Engineer: The target is a glycoside hydrolase family 5 domain-containing protein from uncultured Victivallis sp.

Target sequence: MIESNESDRPQSFRYLSPLRMDNIIYKVHMYMPVSYTHQRHQGGDAIIAYPGMIEGEQWDKAKIRETLQPVRDFQLRHNAKIYVGEFSAIIWAPGAEKYLADCIDLFEEYGWDWTYHAFREWDGWSLEHEGEGPGKIRKSGDNPRKRLLLEAFRKNRK

Starting minibinder: DLDDYWFVVEVGFEEEDGEISILLRLTFSRTKPLSAEATAPPGMTAEASVDNDDNTITVRLTFPADDEDLFLDPDNRPELELELTPQ

In silico complex, binder last:
């Protein structure tokens, strides 16, 4: 029941103090930087690559780690249970596989549970689709993003 | 008591008109209704509401943007009190 337009951004954790209860999971969504992960979703012509300069900053795994740091600090300070409820990059984003791999590496390093967004909600996020832009989406039974996620699932059985 | 409930917490923030709002959404695991009351510390305002049809609690905490540095300091941050009561 997560609204796709809600801002569950990692930086919001900077304001968060834990609730004083034991039965709590804290959810975060990772789509930063949004101009990259949502490129051309609503129109526009920009083609933005990862890794690379995005919104005037270098984005790579180190930048993703920096972006997630408020959540990691919260986790460590409060021994909190973290769940990444959504993360993704639109299928036509150059370097989407690398972006997803870097995210998963960090989630696994930090011991966070995670769910990819999404197999079935819209073809532009789908692991079973690929394409070059909003009207050029095609079904794909084997693509680098799907292979990455299936390999991550095999490693995450503990 | 709340031992039989599980909560998933989502946090967001907005900045508008010189104020910052922290938005909390708690989704709870049971259909047994809850009521919620938030008490703001000095310098904040707080609102809480519950939608028992969606098992969702929404809390909004608002403070002046000029005070942001205090609210970013986890050691000195003013804290909200949130009371949840099974119905």
């Amino acid at each position: 029941m997560i609204e796709s337009n809600e801002s569950d951004r990692p930086q919001s954790f900077r304001y968060l103090s834990p609730l004083r209860m034991d039965n709590i999971i804290y959810k975060v969504h990772m789509y930063m930087p949004v101009s990259y992960t949502h490129q051309r979703h609503q129109g526009g012509d920009a083609i933005i690559a990862y890794p690379g300069m995005i919104e005037g900053e270098q984005w790579d795994k180190a930048k993703i780690r920096e972006t997630l740091q408020p959540v990691r600090d919260f986790q460590l300070r409060h021994n909190a249970k973290i769940y990444v409820g959504e993360f993704s990059a639109i299928i036509w984003a150059p370097g989407a596989e690398k972006y997803l791999a870097d995210c998963i590496d960090l989630f696994e390093e930090y011991g966070w549970d995670w769910t990819y967004h999404a197999f079935r909600e819209w073809d532009g996020w789908s692991l079973e689709h690929e394409g070059e832009g909003p009207g050029k989406i095609r079904k794909s039974g084997d693509n680098p993003r799907k292979r990455l996620l299936l390999e991550a699932f095999r490693k995450n059985r503990k | 008591d709340l031992d039989d409930y599980w909560f998933v917490v989502e946090v967001g923030f907005e900045e508008e008109d010189g104020e910052i709002s922290i938005l909390l959404r708690l989704t709870f695991s049971r259909t047994k209704p809850l009521s919620a009351e938030a008490t703001a510390p000095p310098g904040m305002t707080a609102e809480a509401s519950v939608d028992n049809d969606d098992n969702t609690i929404t809390v909004r905490l608002t403070f002046p943007a000029d005070d942001e540095d205090l609210f970013l300091d986890p050691d000195n941050r003013p804290e909200l009190e949130l009371e949840l009561t099974p119905q």

Analyst: All structures and binding outcomes here are computed predictions, not measurements.

Engineer: Binder Arg77 packs against target Tyr15 and hydrogen-bonds to Ser17 and the backbone of Arg14 and Leu16. Binder Glu79 touches target Ser17 and forms a salt bridge with Arg20. Would R77K+E79R disrupt binding?

Analyst: Yes, predicted binding falls, and no reliable pose emerges. Lysine offers fewer hydrogen bonds than arginine, and reversing the charge at 79 probably repels target Arg20.

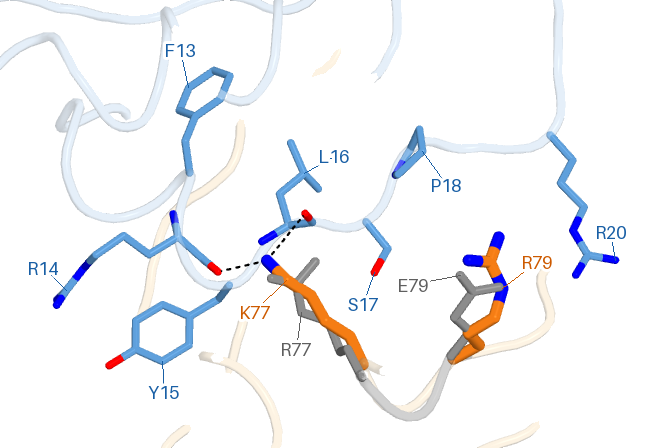
R77K+E79R near target Arg14, Tyr15, Ser17 and Arg20, with old side chains gray, new ones orange and target residues blue. The close-ups each come from a single predicted structure, whose polar contacts are dashed; the text goes by what most predictions agree on, which may be fewer bonds.

Engineer: Binder Val8, in the first strand, rests against target Lys27. Does V8H+E79G, which also replaces Arg20's partner, improve binding?

Analyst: No, it is predicted to bind worse, with its placement uncertain. Glycine cannot form the salt bridge, and histidine may suit the strand less well than valine.

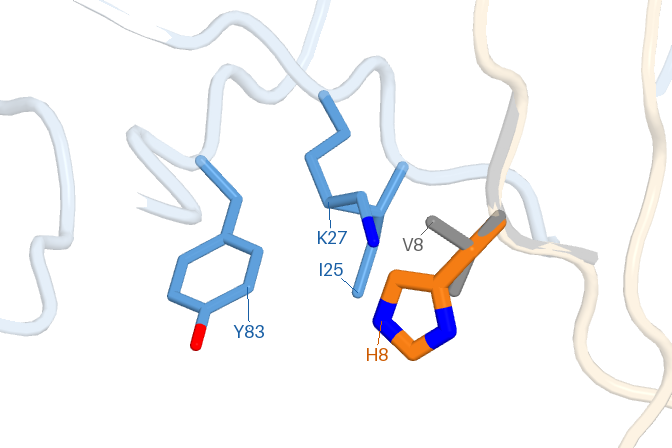
V8H beside target Ile25, Lys27 and Tyr83.

Engineer: Binder Leu2 only grazes target Met21 and Asn23. What happens with L2Y+E79K, again replacing that glutamate?

Analyst: Predicted binding decreases sharply, leaving no trustworthy pose. A positive charge facing target Arg20 is a plausible cause, though the tyrosine could contribute.

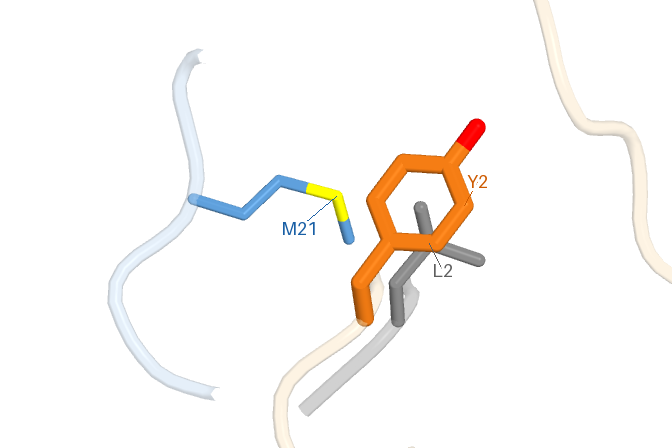
L2Y beside target Met21.

Engineer: Binder Leu72, in the helix, packs against target Arg14 and Tyr15, and binder Pro74 against the target's Arg77. Is L72K+P74V a stronger or weaker binder than the parent sequence?

Analyst: A weaker one, by prediction, with no settled docking. Lysine brings a like charge near target Arg14, and losing proline may loosen the binder's loop.

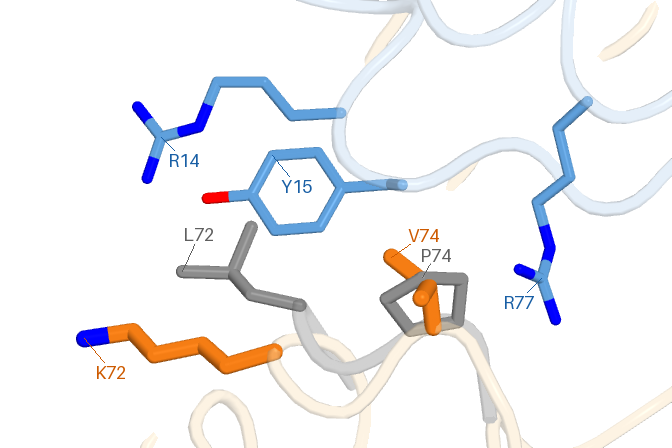
L72K+P74V near target Arg14, Tyr15 and Arg77.

Engineer: Binder Phe7 lies against target Met21 while its backbone pairs with Asn23 and Ile25. Does F7Y+L72I, which also reshapes the contact with target Arg14 and Tyr15, weaken the interaction?

Analyst: Yes, the predicted interaction is much weaker, and the pose is unresolved. The added hydroxyl may fit poorly beside target Met21, and isoleucine is less comfortable in a helix than leucine.

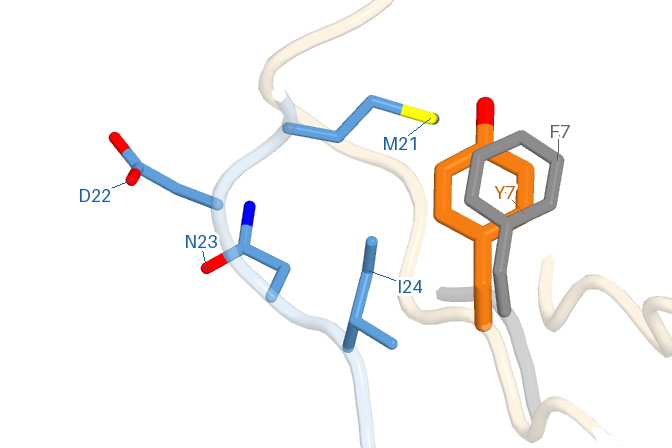
F7Y near target Met21, Asn23 and Ile24.

Engineer: Would F7H+R25K disrupt binding? It replaces the same ring on target Met21, plus binder Arg25, which just brushes target Ile2.

Analyst: Yes, severely in the prediction, and no dependable complex forms. Both replacements for binder Phe7 are more polar, suggesting a preference for a nonpolar ring, although neither comes alone.

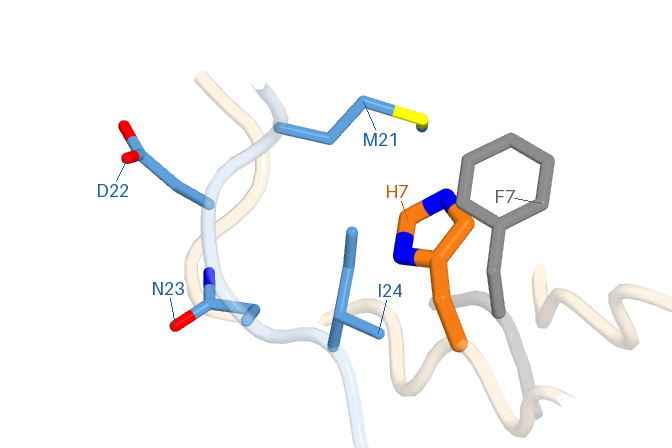
F7H near target Met21, Asn23 and Ile24.

Engineer: Binder Leu26, in the second strand, packs against target Leu19. Does L26F+E79L, with leucine now facing target Arg20, bind better?

Analyst: No, modelled binding is worse and the arrangement uncertain. Phenylalanine may crowd target Leu19. Also, four different replacements of binder Glu79 have now accompanied losses, which points toward its negative charge mattering.

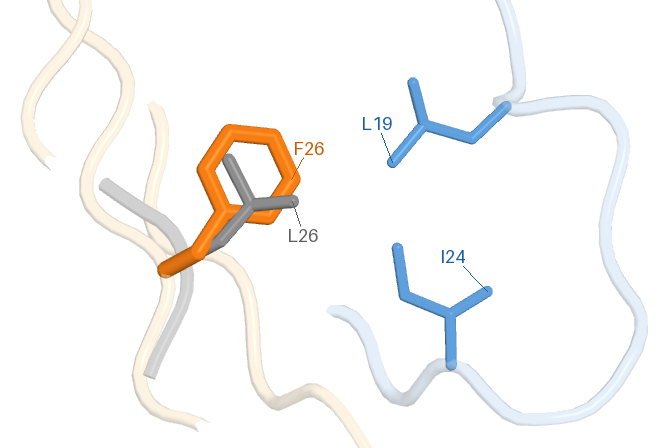
L26F beside target Leu19 and Ile24.

Engineer: Binder Val9 packs against target Ile24 and Tyr26 and pairs with the backbone of Ile25 and Lys27. What happens with V8R+V9A, which also replaces the valine touching that lysine?

Analyst: Binding is expected to decrease, with no convincing pose. Alanine likely leaves a hydrophobic gap, while arginine puts positive charge beside target Lys27.

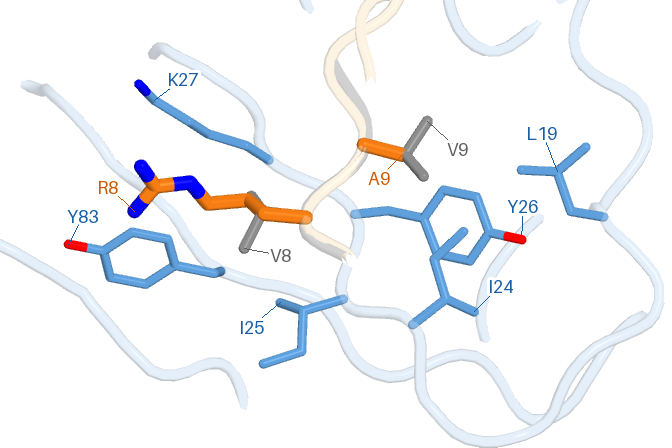
V8R+V9A near target Ile24, Tyr26 and Lys27.

Engineer: Binder Ile22, in the second strand, packs against target Tyr15, and binder Phe71, in the helix, skims Arg14 and Tyr15. Is I22L+F71Y stronger or weaker?

Analyst: Much stronger in the prediction, so it becomes the parent sequence. Binder Leu22 reaches target Leu16 as well as Tyr15, perhaps filling that hydrophobic patch better. Binder Tyr71 remains peripheral, and the gain can't be assigned to either change.

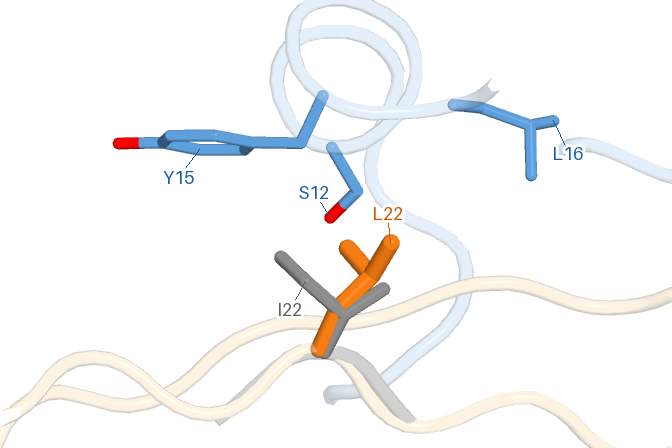
I22L near target Ser12, Tyr15 and Leu16.

Engineer: In this parent, binder Val11 packs against target Ser12, Phe13 and Leu16, and the binder's own Phe13 against target Gln11, Ser12 and Tyr15. Does V11N+F13Q weaken the interaction?

Analyst: Yes, the modelled interaction weakens greatly. Binder Asn11 makes backbone hydrogen bonds with target Asp8, and binder Gln13 hydrogen-bonds to Ser12. But packing on target Phe13 and Gln11 disappears, as does the salt bridge to Arg20. The new bonds apparently don't repay those losses.

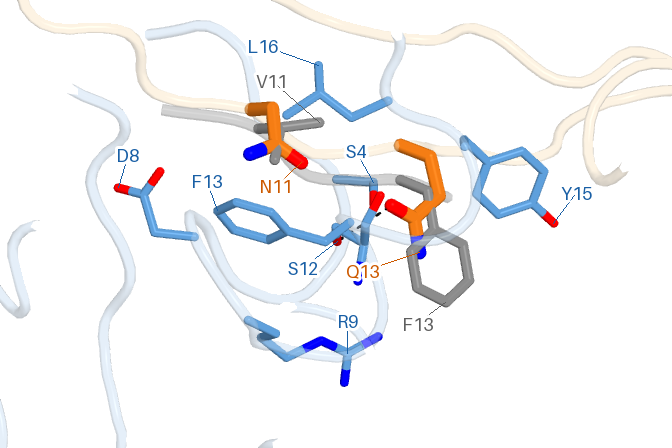
V11N+F13Q near target Asp8, Ser12, Phe13, Tyr15 and Leu16.

Engineer: Binder Ile20 packs against target Tyr15, as does Leu72, which also meets target Arg14. Would I20A+L72I disrupt binding?

Analyst: Yes, predicted binding drops steeply. Neither new residue keeps a steady target contact. Binder Tyr71 settles against target Tyr15, but binder Phe63 leaves it, so the hydrophobic cradle around that ring seems to erode.

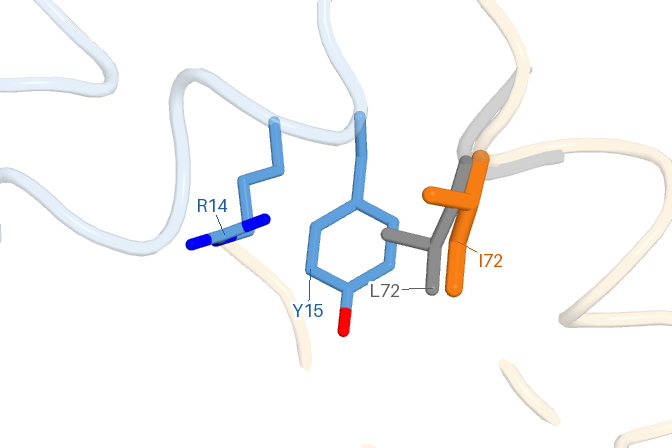
L72I beside target Arg14 and Tyr15.

Engineer: Binder Trp6 rests on target Asn23 and Ile25, while Tyr71 lightly touches target Arg14 and Tyr15. Does W6N+Y71K bind better?

Analyst: No, it is predicted to bind far worse, with no credible pose. Two aromatic surfaces go at once, and the lysine may be repelled by target Arg14.

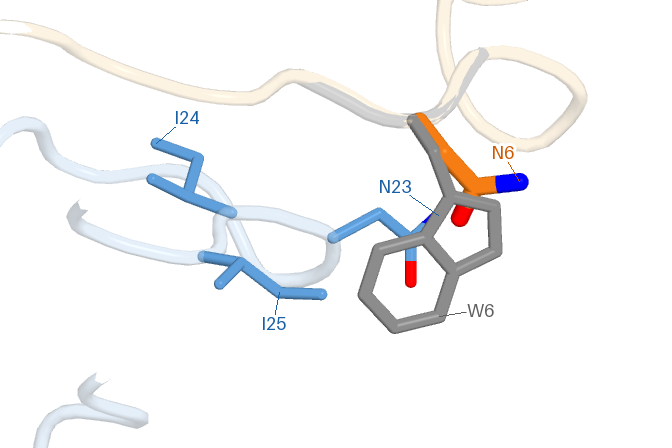
W6N near target Asn23, Ile24 and Ile25.

Engineer: What happens with V11R+R77W? It replaces the binder valine against target Phe13 and Leu16, and the binder arginine that hydrogen-bonds along target Arg14 to Ser17.

Analyst: Computed binding decreases sharply. Binder Arg11 bonds to target Asp8 and Leu16 through backbone atoms and reaches Phe74, but loses Ser12 and Phe13. Binder Trp77 packs on target Tyr15 and Leu16 without the arginine's hydrogen bonds. Each change likely sacrifices a well-matched contact.

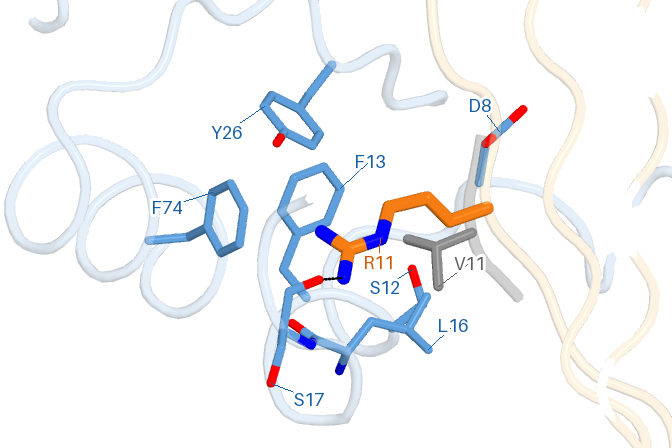
V11R near target Asp8, Phe13, Leu16 and Phe74.

Engineer: Binder Glu10 forms a salt bridge with target Lys27 but sits near the like-charged Asp8. Binder Phe13 covers target Gln11, Ser12 and Tyr15. Is E10K+F13T stronger or weaker?

Analyst: Far weaker, as modelled. Binder Lys10 pairs with target Asp8 but now faces Lys27, trading one repulsion for another. Binder Thr13 hydrogen-bonds to target Ser12 yet loses Gln11, perhaps because it is too small.

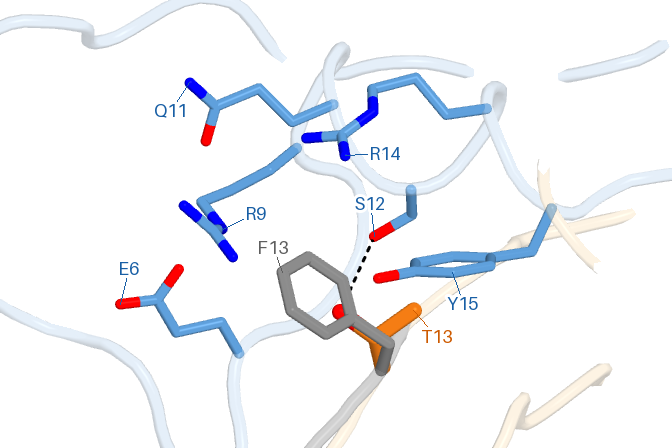
F13T near target Gln11, Ser12 and Tyr15.

Engineer: Does W6V+L22I weaken the interaction? It replaces the binder tryptophan on target Asn23 and Ile25, and the binder leucine on target Tyr15 and Leu16.

Analyst: No, the predicted interaction is essentially unaffected, and the parent sequence stays. Binder Val6 hardly reaches the target. Binder Ile22 loses target Leu16, though binder Arg77 picks it up. Unless the changes offset each other, neither Trp6 nor Leu22 is essential, so the contacts don't fully explain the earlier gain from I22L+F71Y.

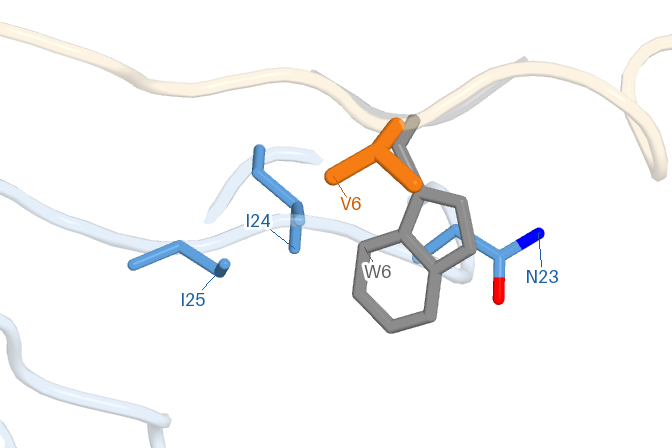
W6V near target Asn23, Ile24 and Ile25.

Engineer: Binder Phe13 still packs against target Gln11, Ser12 and Tyr15, and binder Leu72 against Arg14 and Tyr15. Would F13H+L72A disrupt binding?

Analyst: No, predicted binding improves, and this mutant becomes the parent sequence. Binder His13 keeps all three packing contacts and adds hydrogen bonds to target Arg9 and Ser12. Unlike glutamine or threonine, it combines polarity with a flat ring, which may explain its fit. Binder Ala72 only brushes target Arg14, and binder Tyr71 takes over from Glu68 against target Tyr15. Either change could be responsible.

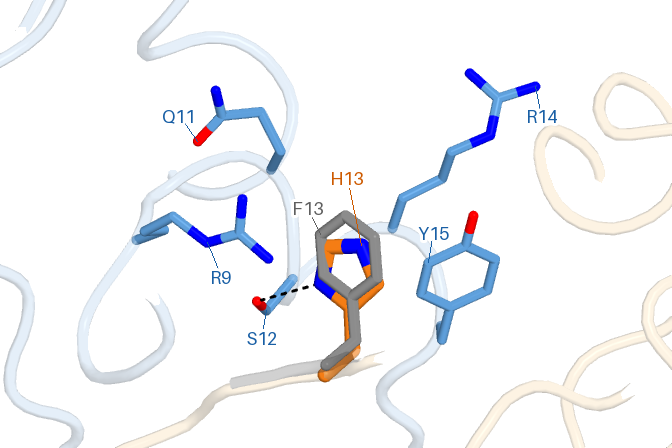
F13H near target Arg9, Gln11, Ser12 and Tyr15.

Engineer: Which design is best overall?

Analyst: That last mutant, carrying F13H+I22L+F71Y+L72A. It is predicted to bind far better than the start, with a confidently modelled interface.

Final sequence: DLDDYWFVVEVGHEEEDGEISLLLRLTFSRTKPLSAEATAPPGMTAEASVDNDDNTITVRLTFPADDEDLYADPDNRPELELELTPQ

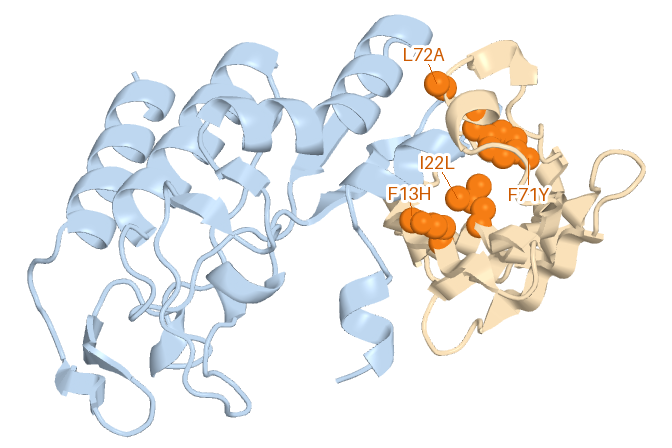
The final complex, with the target pale blue, the binder pale orange and side chains that differ from the start as orange spheres.

Engineer: What does this target want from a binder?

Analyst: The predictions favor a strand that pairs with the target's backbone from Asn23 to Lys27. Along it, they favor nonpolar binder Phe7 against target Met21, Val9 against Ile24 and Tyr26, and Val11 against Phe13 and Leu16. Binder position 13 seems to suit a ring, with histidine also bonding to target Arg9 and Ser12.

Target Tyr15 is best surrounded by hydrophobic and aromatic side chains, here binder Ile20, Leu22, Phe63 and Tyr71, while binder position 72 can be small. Binder Arg77 hydrogen-bonds to the backbone of target Arg14. Acidic binder residues meet the target's positive charges: Glu10 with Lys27, Asp69 with Arg14, Asp75 with Arg77, and Glu79 with Arg20.

Since every mutant pairs two changes, these preferences are inferences. They argue against losing binder Glu79 or Arg77, placing positive charge beside target Arg14, Arg20 or Lys27, shrinking binder Val9 or Ile20, and giving up hydrophobic packing to gain a hydrogen bond.